Editing a nanobody against a sponge death domain protein

A tryptophan sits at the very end of the target chain, taken from a death domain-containing protein of the sponge Amphimedon queenslandica. In the starting model, a 124-residue nanobody gathered several side chains around that ring, while its CDR1 loop lay against an acidic, helical patch. None of these binders was made or tested, so every structure and binding effect here is a prediction.

Target sequence: MAASKNLPTELLLSSSQLTIDQLFYVADLLERCGFPQTRWYELGLTVGLHKDTLDAIKRDNDTTDDCLTEFLSKWLSRADSVDSKGGATFNSLSDALKSMNENAVVEKLDSIPVVQDSVQDW

Starting nanobody: QVQLQESGGGLVQPGSSLRLSCAASGFIMKYYAMHWVRQAPGKGPEWVSSISGKGDTTNYATSVKGRFSISRDNPSKTLYLQMNSLRPEDSAVYYCARDPNYEAGESMDGLEYRGQGTQVTVSS

Computed backbone of the complex, before any changes:
Amino acid sequence: MAASKNLPTELLLSSSQLTIDQLFYVADLLERCGFPQTRWYELGLTVGLHKDTLDAIKRDNDTTDDCLTEFLSKWLSRADSVDSKGGATFNSLSDALKSMNENAVVEKLDSIPVVQDSVQDW
Amino acid sequence: QVQLQESGGGLVQPGSSLRLSCAASGFIMKYYAMHWVRQAPGKGPEWVSSISGKGDTTNYATSVKGRFSISRDNPSKTLYLQMNSLRPEDSAVYYCARDPNYEAGESMDGLEYRGQGTQVTVSS
Repeated sequence: MAASKNLPTELLLSSSQLTIDQLFYVADLLERCGFPQTRWYELGLTVGLHKDTLDAIKRDNDTTDDCLTEFLSKWLSRADSVDSKGGATFNSLSDALKSMNENAVVEKLDSIPVVQDSVQDW
Repeated sequence: QVQLQESGGGLVQPGSSLRLSCAASGFIMKYYAMHWVRQAPGKGPEWVSSISGKGDTTNYATSVKGRFSISRDNPSKTLYLQMNSLRPEDSAVYYCARDPNYEAGESMDGLEYRGQGTQVTVSS
């Protein structure tokens, strides 16, 4: 029978708004595409988060991994100027990475299938 | 190309122990909760246990609590189920599955992927 619903398809559209529930999915994608996690601060600026937001994240978290997670939380919540940069979408993420010269990351990100993971039928 | 592969099953006597392994590839394990689900012949699937992405929360079905222990080693991309004091009613094919969320739920609803399963048979 049908394995998935239209909602997962909307999540895979490059222009669709991503949501906080997809935080770890985005983190997984970035890591698998080879994004250097130490550049989370610059990525945050590029996608529209303000310096004071990112400084607070850096101050409040002990590890790069936790900083990346908090950055993604703010981005997916569309904090600061994220909407002026196109919102929290795969398009705006790809555009930001291109502007940071992470072209290898972008190439891998663009090559990942649009079809989202399927819920297991038991 | 998410793949999960279970191993470690076997034929054992009641009261024995077994440790199941689940090898994962195609995703970064620490971002997802992981689950064990079992299915005995002719029965519906039964949720067994779950563990959060970094292992900070674990959950168990009432039927296995106190006897089974779930753990994970994210650097080696491996999930484990230590099964102690095995009983004949634990006989089943055991599957691991990925949760789309970091937080460990207590049901098999919405789980993603599974491997081929590993058979555990407990009999005298």

Numbering runs sequentially along each chain and follows no antibody scheme. Every edit was made to the binder, and each design was compared with its parent, the best design up to that point.

The first design combined F27L and Y31Q in CDR1. Phe27 had only grazed the target, while Tyr31 had rested on the target's Phe24, Ala27, Asp28 and Glu31 and hydrogen bonded to Glu31 and Gln37. With these edits, the binder was predicted to grip far worse. No reliable bound structure emerged. Losing the tyrosine ring is a plausible cause, though Phe27 may also have supported the loop.

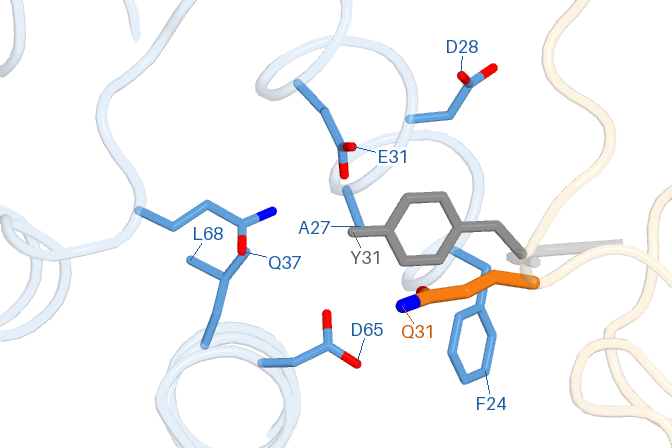
Y31Q laid onto the parent's pose, with the old side chain in gray, the new one in orange, and target residues including Phe24, Asp28 and Glu31 in blue. In every panel, a dashed line is a polar contact in that particular model; the text counts only contacts that most of the models share.

I28R replaced an isoleucine that lay against the target's Asp28, Glu31 and Arg32, its backbone hydrogen bonded to that aspartate. The complex was expected to form far less readily, and the binder could not be placed with confidence. Despite the acids nearby, a long, charged side chain may fit poorly beside the target's Arg32.

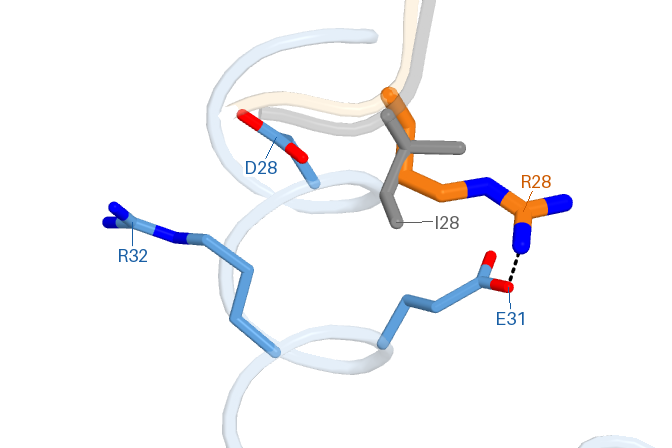
I28R beside the target's Asp28, Glu31 and Arg32.

A97Y changed an alanine at the base of CDR3 that touched the terminal tryptophan, the target's Trp122. Predicted affinity fell sharply. Tyr97 found no lasting contact, and the binder's Val37, Pro45 and Tyr95 all lost Trp122. The new ring probably filled the space that the tryptophan needed.

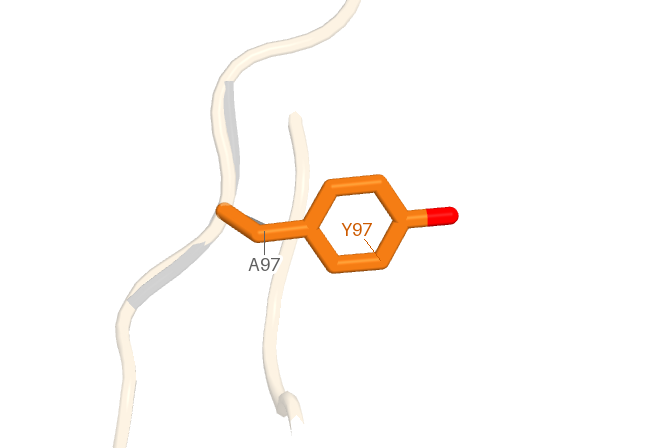
A97Y with the parent laid onto the new pose and no target residue close enough to draw.

Next came Y31W with Y113F. Tyr31 had sat on the helical patch, and Tyr113 in CDR3 had touched and hydrogen bonded to the target's Asp117. Modelled binding improved, and this design became the parent. Trp31 kept contact with the target's Phe24, Ala27 and Asp28 and the hydrogen bond to Glu31, gave up Gln37, and reached Asp65 and Leu68. Phe113 settled against the target's Gln116 and Ser118, pairing backbones with the latter, and the binder's Arg114 gained a backbone hydrogen bond to the target's Gln120. Tryptophan may suit the patch because it covers more surface while still donating a hydrogen bond, but either edit could have supplied the gain.

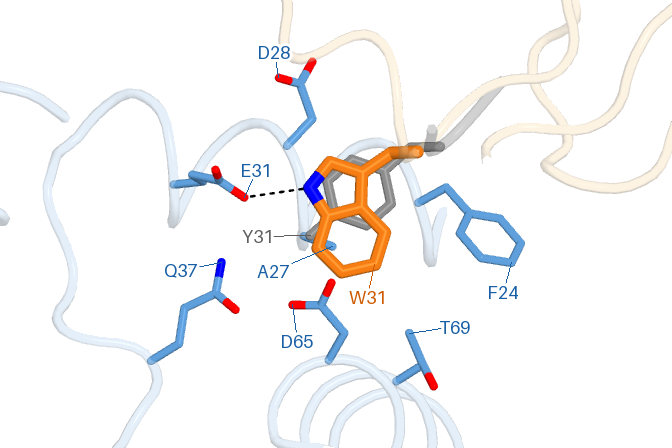
Y31W among target residues including Phe24, Asp28, Glu31 and Asp65.

M108W and E112H altered two CDR3 residues, Met108 on the target's Trp122 and Glu112 on its Ser118. With this pair, the predicted grip was about the same, and the parent was kept. Trp108 still met the target's Trp122, His112 lay along Asp117, Ser118 and Val119, and the binder's Arg98 gained a salt bridge to Asp117. The binder's Phe113 lost its hold on Ser118, so gains and losses may have cancelled.

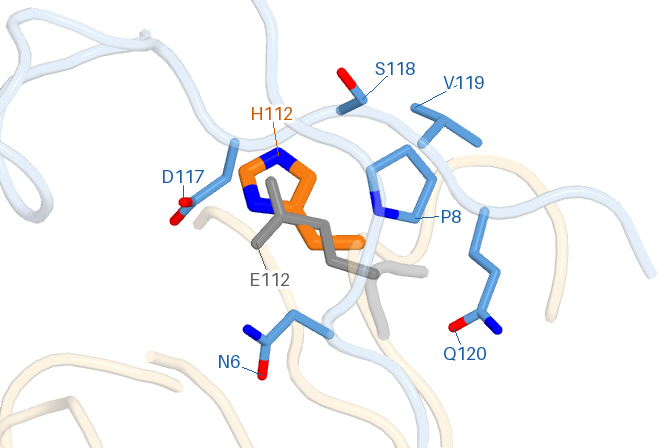
E112H near the target's Asp117, Ser118, Val119 and Gln120.

W31Y with E112D exchanged the tryptophan on the helical patch and shortened the glutamate touching the target's Ser118. The complex was predicted to form less readily. Tyr31 regained the target's Gln37 but lost Asp65 and Leu68. Asp112 paired backbones with the target's Val119, while the binder's Leu111, Phe113 and Arg114 lost their backbone hydrogen bonds to the target's tail. Either the smaller ring or the rearranged tail could explain the decline.

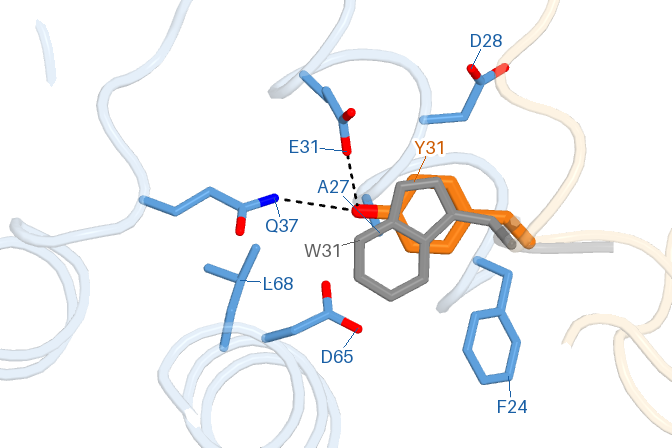
W31Y with the target's Glu31, Gln37, Asp65 and Leu68 among its neighbours.

Another design paired W31Y with I28T, changing both the ring that reached the target's Leu68 and the isoleucine lying across its Asp28, Glu31 and Arg32. Computed affinity dropped steeply. Thr28 kept the backbone bond and added a hydrogen bond to the target's Asp28, but lost the isoleucine's packing, and Tyr31 again fell short of Asp65 and Leu68. Added hydrogen bonds apparently could not repay the loss of buried surface.

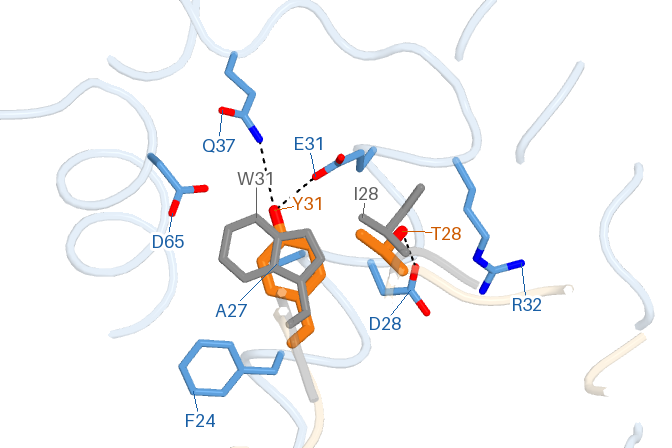
W31Y and I28T against the target's Phe24, Asp28, Glu31 and Arg32.

G26E and F113S replaced a glycine that brushed the target's Arg32 and the phenylalanine on its Gln116 and Ser118. Binding worsened in the prediction. Glu26 hydrogen bonded to the target's Arg32 through its backbone, with no salt bridge, and Ser113 only skimmed Val119. Contacts along the target's tail were reshuffled, perhaps because the ring had helped position it, although losing a flexible glycine could also have mattered.

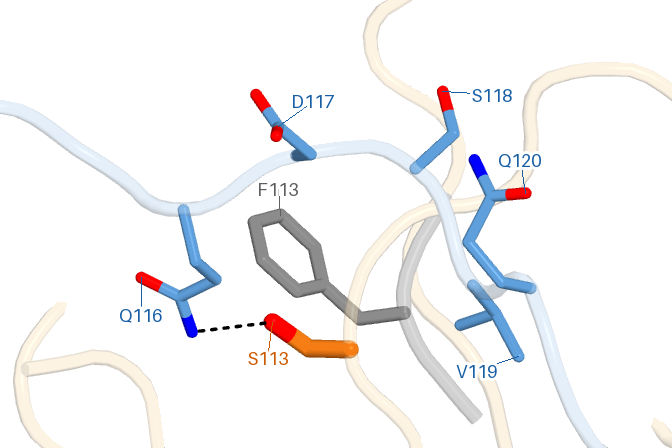
F113S alongside the target's tail from Gln116 to Gln120.

K30R and Y32W enlarged two CDR1 residues. Lys30 had formed salt bridges with the target's Glu31 and Asp65, and Tyr32 had touched and hydrogen bonded to its Asp28. With these edits, the binder was expected to grip worse. Both new residues kept those interactions, and Trp32 added the target's Phe24 and Tyr25. However, the binder shifted, gaining some contacts while its Ala97, Leu111 and Glu112 lost others on the tail. The extra bulk may have nudged it out of a better overall fit.

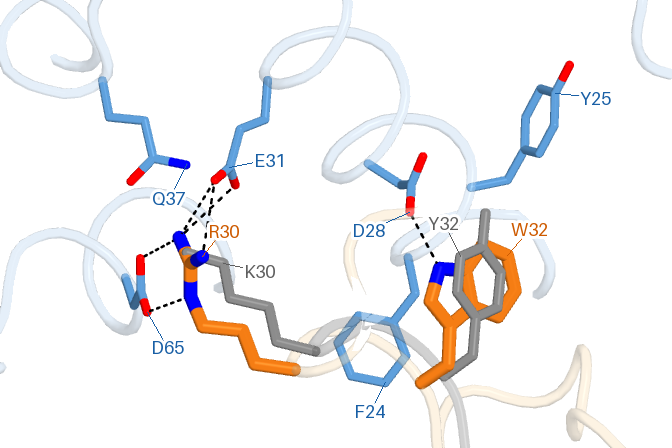
Y32W and K30R near the target's Phe24, Tyr25, Asp28, Glu31 and Asp65.

Y102S removed a CDR3 ring that rested on the target's Phe24. The complex was predicted to form more readily, making this the new parent, with Y31W and Y113F carried along. Ser102 still touched Phe24, and the binder's Lys54 gained a salt bridge to the target's Asp66, while the binder's Phe113 and Arg114 lost backbone hydrogen bonds to the tail. A smaller residue may have let the binder settle better against the helices, but the contacts do not fully explain the gain.

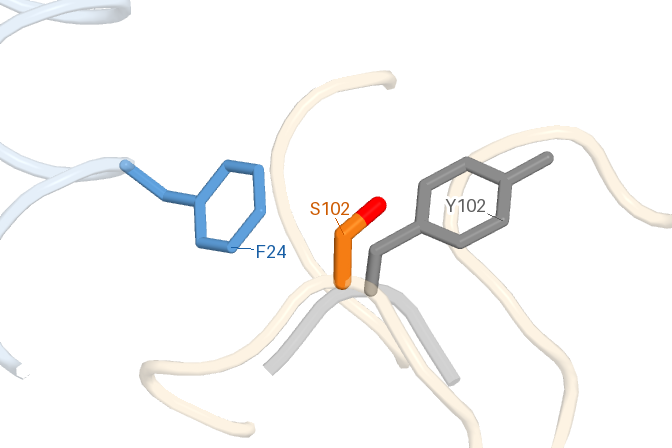
Y102S next to the target's Phe24.

S102V and E112Y changed that serine on the target's Phe24 and a glutamate that now only grazed its Ser118 and Val119. Predicted affinity went down. Val102 kept the Phe24 contact, Tyr112 lay against the target's Leu7 and Val119, and the binder's Leu111 and Arg114 gained hydrogen bonds to the tail. These contacts offer no clear reason for the loss.

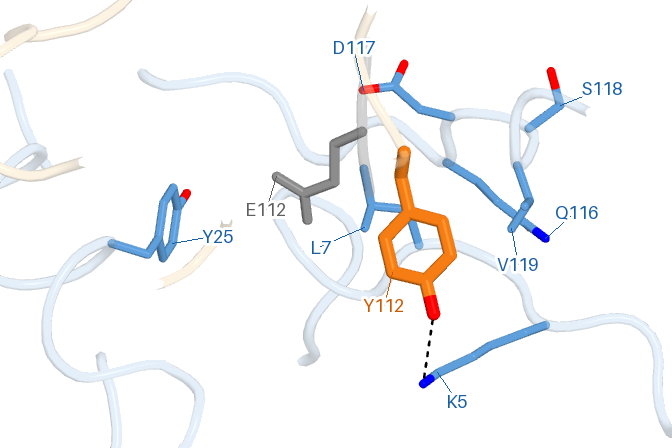
E112Y among target residues including Leu7, Ser118 and Val119.

Y32G stripped away the tyrosine that leaned on and hydrogen bonded to the target's Asp28. Modelled binding became much worse. Gly32 scarcely reached the target's Phe24, and the binder moved. Its Glu103 and Phe113 found new contacts, but its Ile28, Ala97 and Ser102 lost their packing against the target's Asp28, Trp122 and Phe24, respectively. The tyrosine seems to have helped set the orientation of the whole binder.

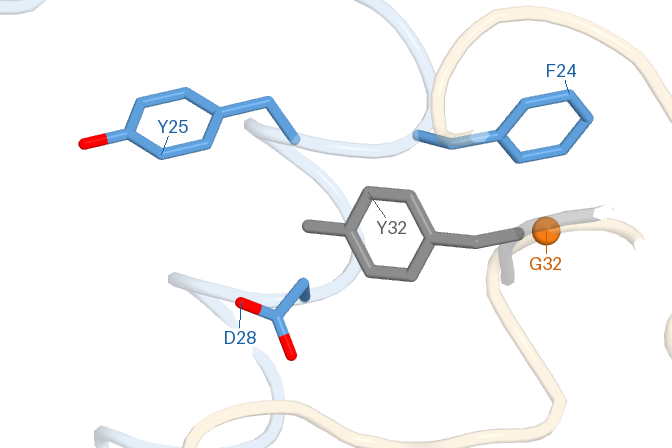
Y32G beside the target's Phe24, Tyr25 and Asp28.

A97V added two methyl groups to the alanine against the target's Trp122. With this edit, the computed grip was far weaker, and no dependable pose was found. Together with the tyrosine tried here earlier, this suggests that the tryptophan's pocket had little room for anything larger than alanine.

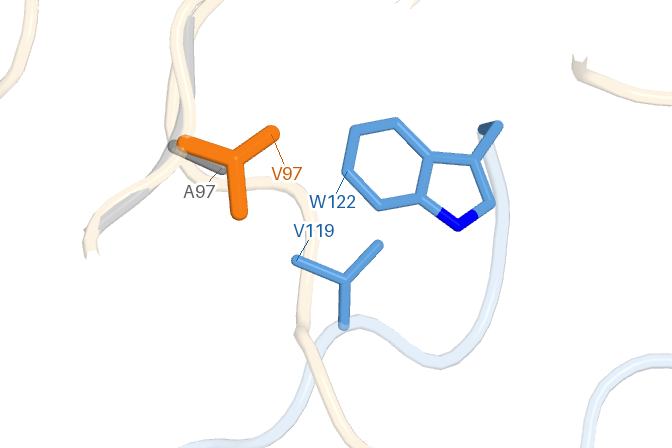
A97V laid onto the parent's pose, near the target's Val119 and Trp122.

I28G removed the side chain spanning the target's Asp28, Glu31 and Arg32. The complex was expected to form less readily. Gly28 kept the backbone hydrogen bond to the aspartate but none of the packing. As a lone edit, it suggests that the isoleucine side chain itself contributed, probably by covering the carbon stems of those charged residues.

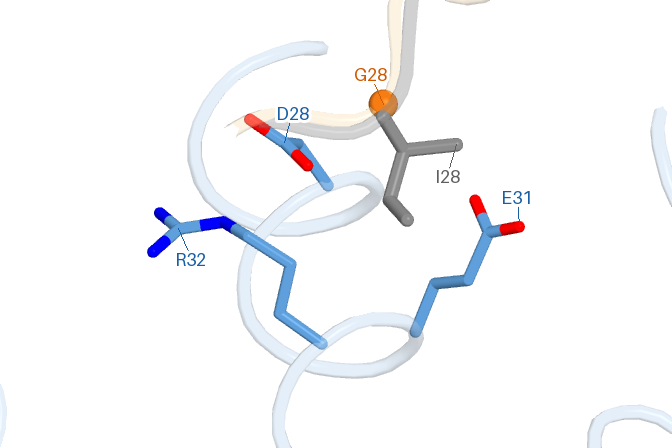
I28G facing the target's Asp28, Glu31 and Arg32.

W31Y and F113Y restored two starting tyrosines. In the parent, Trp31 stretched from the target's Phe24 to Leu68, while Phe113 had no stable target contact. Predicted affinity went far down. Tyr113 touched the target's Asp117 without its original hydrogen bond, and Tyr31 traded Asp65 and Leu68 for Gln37. The reduced reach at position 31 is a likely contributor, though the two edits cannot be separated.

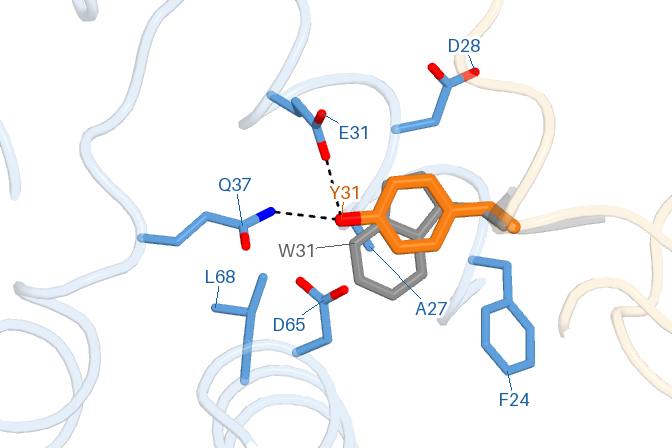
W31Y amid the target's Phe24, Glu31, Gln37, Asp65 and Leu68.

W31Y was also combined with S102F, changing two residues that both touched the target's Phe24. Binding was predicted to worsen. Both replacements kept that contact, and the binder's Arg114 regained a backbone hydrogen bond to the target's Gln120, but Tyr31 again missed Asp65 and Leu68. The result fits a preference for tryptophan at 31 and leaves the phenylalanine's own effect uncertain.

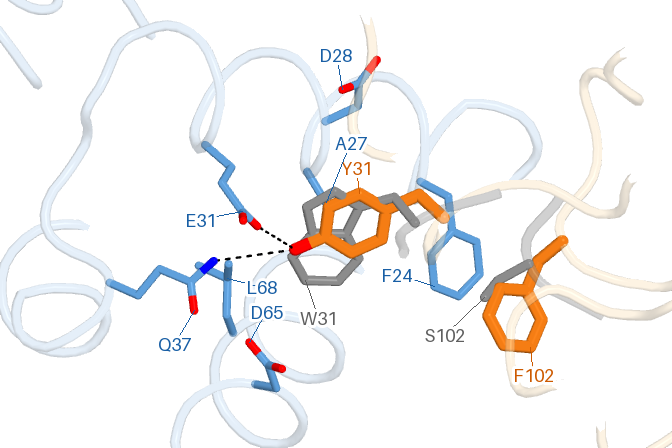
W31Y and S102F with target residues including Phe24, Asp28 and Leu68.

Y32T put a short, hydroxyl-bearing side chain in place of the tyrosine on the target's Asp28. With it, the binder was predicted to grip far worse, and its position on the target was uncertain. A hydroxyl alone was apparently not enough, perhaps because threonine lacks the ring's reach and flat surface.

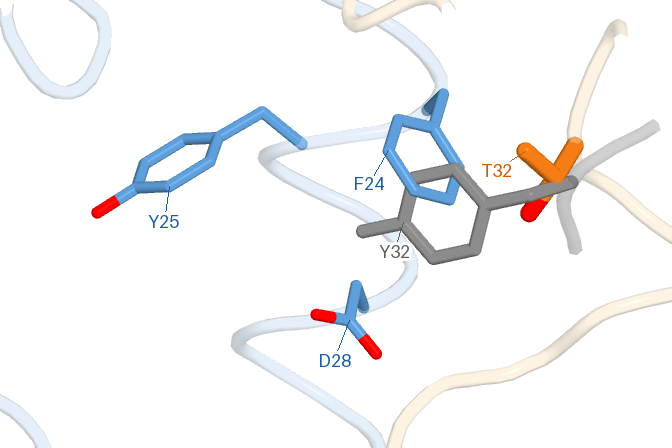
Y32T near the target's Phe24, Tyr25 and Asp28.

S102D gave a negative charge to the position touching the target's Phe24. The complex was computed to form far less readily, with no trustworthy bound arrangement. Aspartate is costly to pull out of water against a nonpolar ring, and the acidic target surface may also have repelled it.

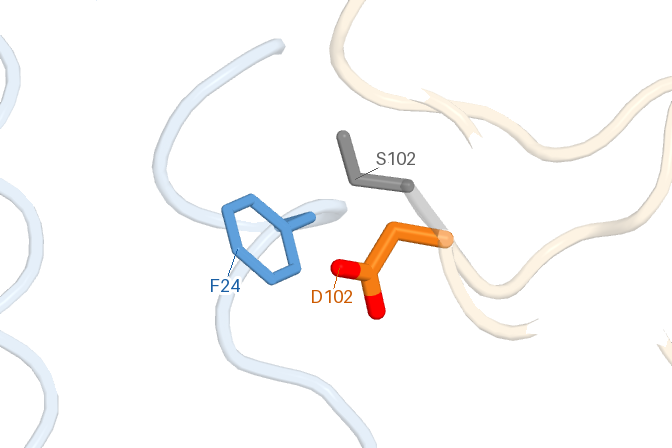
S102D beside the target's Phe24.

The best design overall carried Y31W, Y102S and Y113F. It was predicted to bind far better than the starting nanobody, with a confidently modelled interface.

Final nanobody: QVQLQESGGGLVQPGSSLRLSCAASGFIMKWYAMHWVRQAPGKGPEWVSSISGKGDTTNYATSVKGRFSISRDNPSKTLYLQMNSLRPEDSAVYYCARDPNSEAGESMDGLEFRGQGTQVTVSS

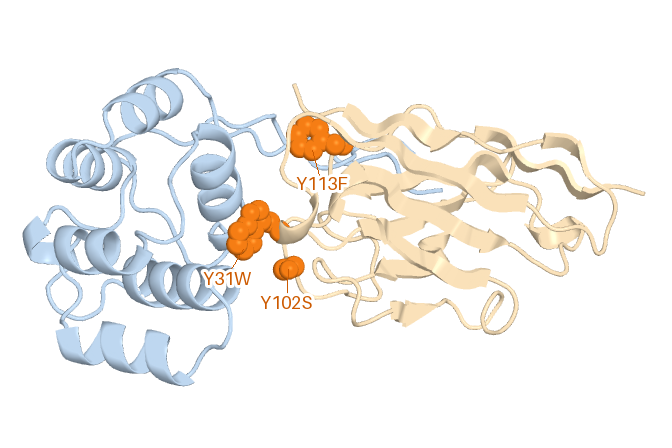
The whole final complex, with the target in pale blue, the binder in pale orange, and side chains that differ from the start as orange spheres.

The predictions favor a binder that holds both the target's helical patch and its terminal tryptophan. On the helices, they favor a nonpolar isoleucine at binder position 28 over arginine or glycine, and tyrosine at 32, which offers both a ring and a hydrogen bond to the target's Asp28. At 31 they favor tryptophan, reaching the target's Asp65 and Leu68. Every return to tyrosine fared worse, though always alongside another edit. The binder's Lys30 and Lys54 supply positive charge for the target's Glu31, Asp65 and Asp66, and at binder position 102 a small, neutral serine did best beside the target's Phe24.

At the tail, the target's Trp122 nestles among the binder's Val37, Pro45, Tyr95, Ala97, Met108, Leu111 and Arg114, and the predictions favor leaving that largely nonpolar pocket open, with alanine at 97. The case for the binder's Phe113 is weaker, since it was never tested alone and ended with no stable contact. The changes to avoid, by these predictions, are added bulk at 97, arginine at 28, aspartate at 102, and removal of the rings at 31 and 32.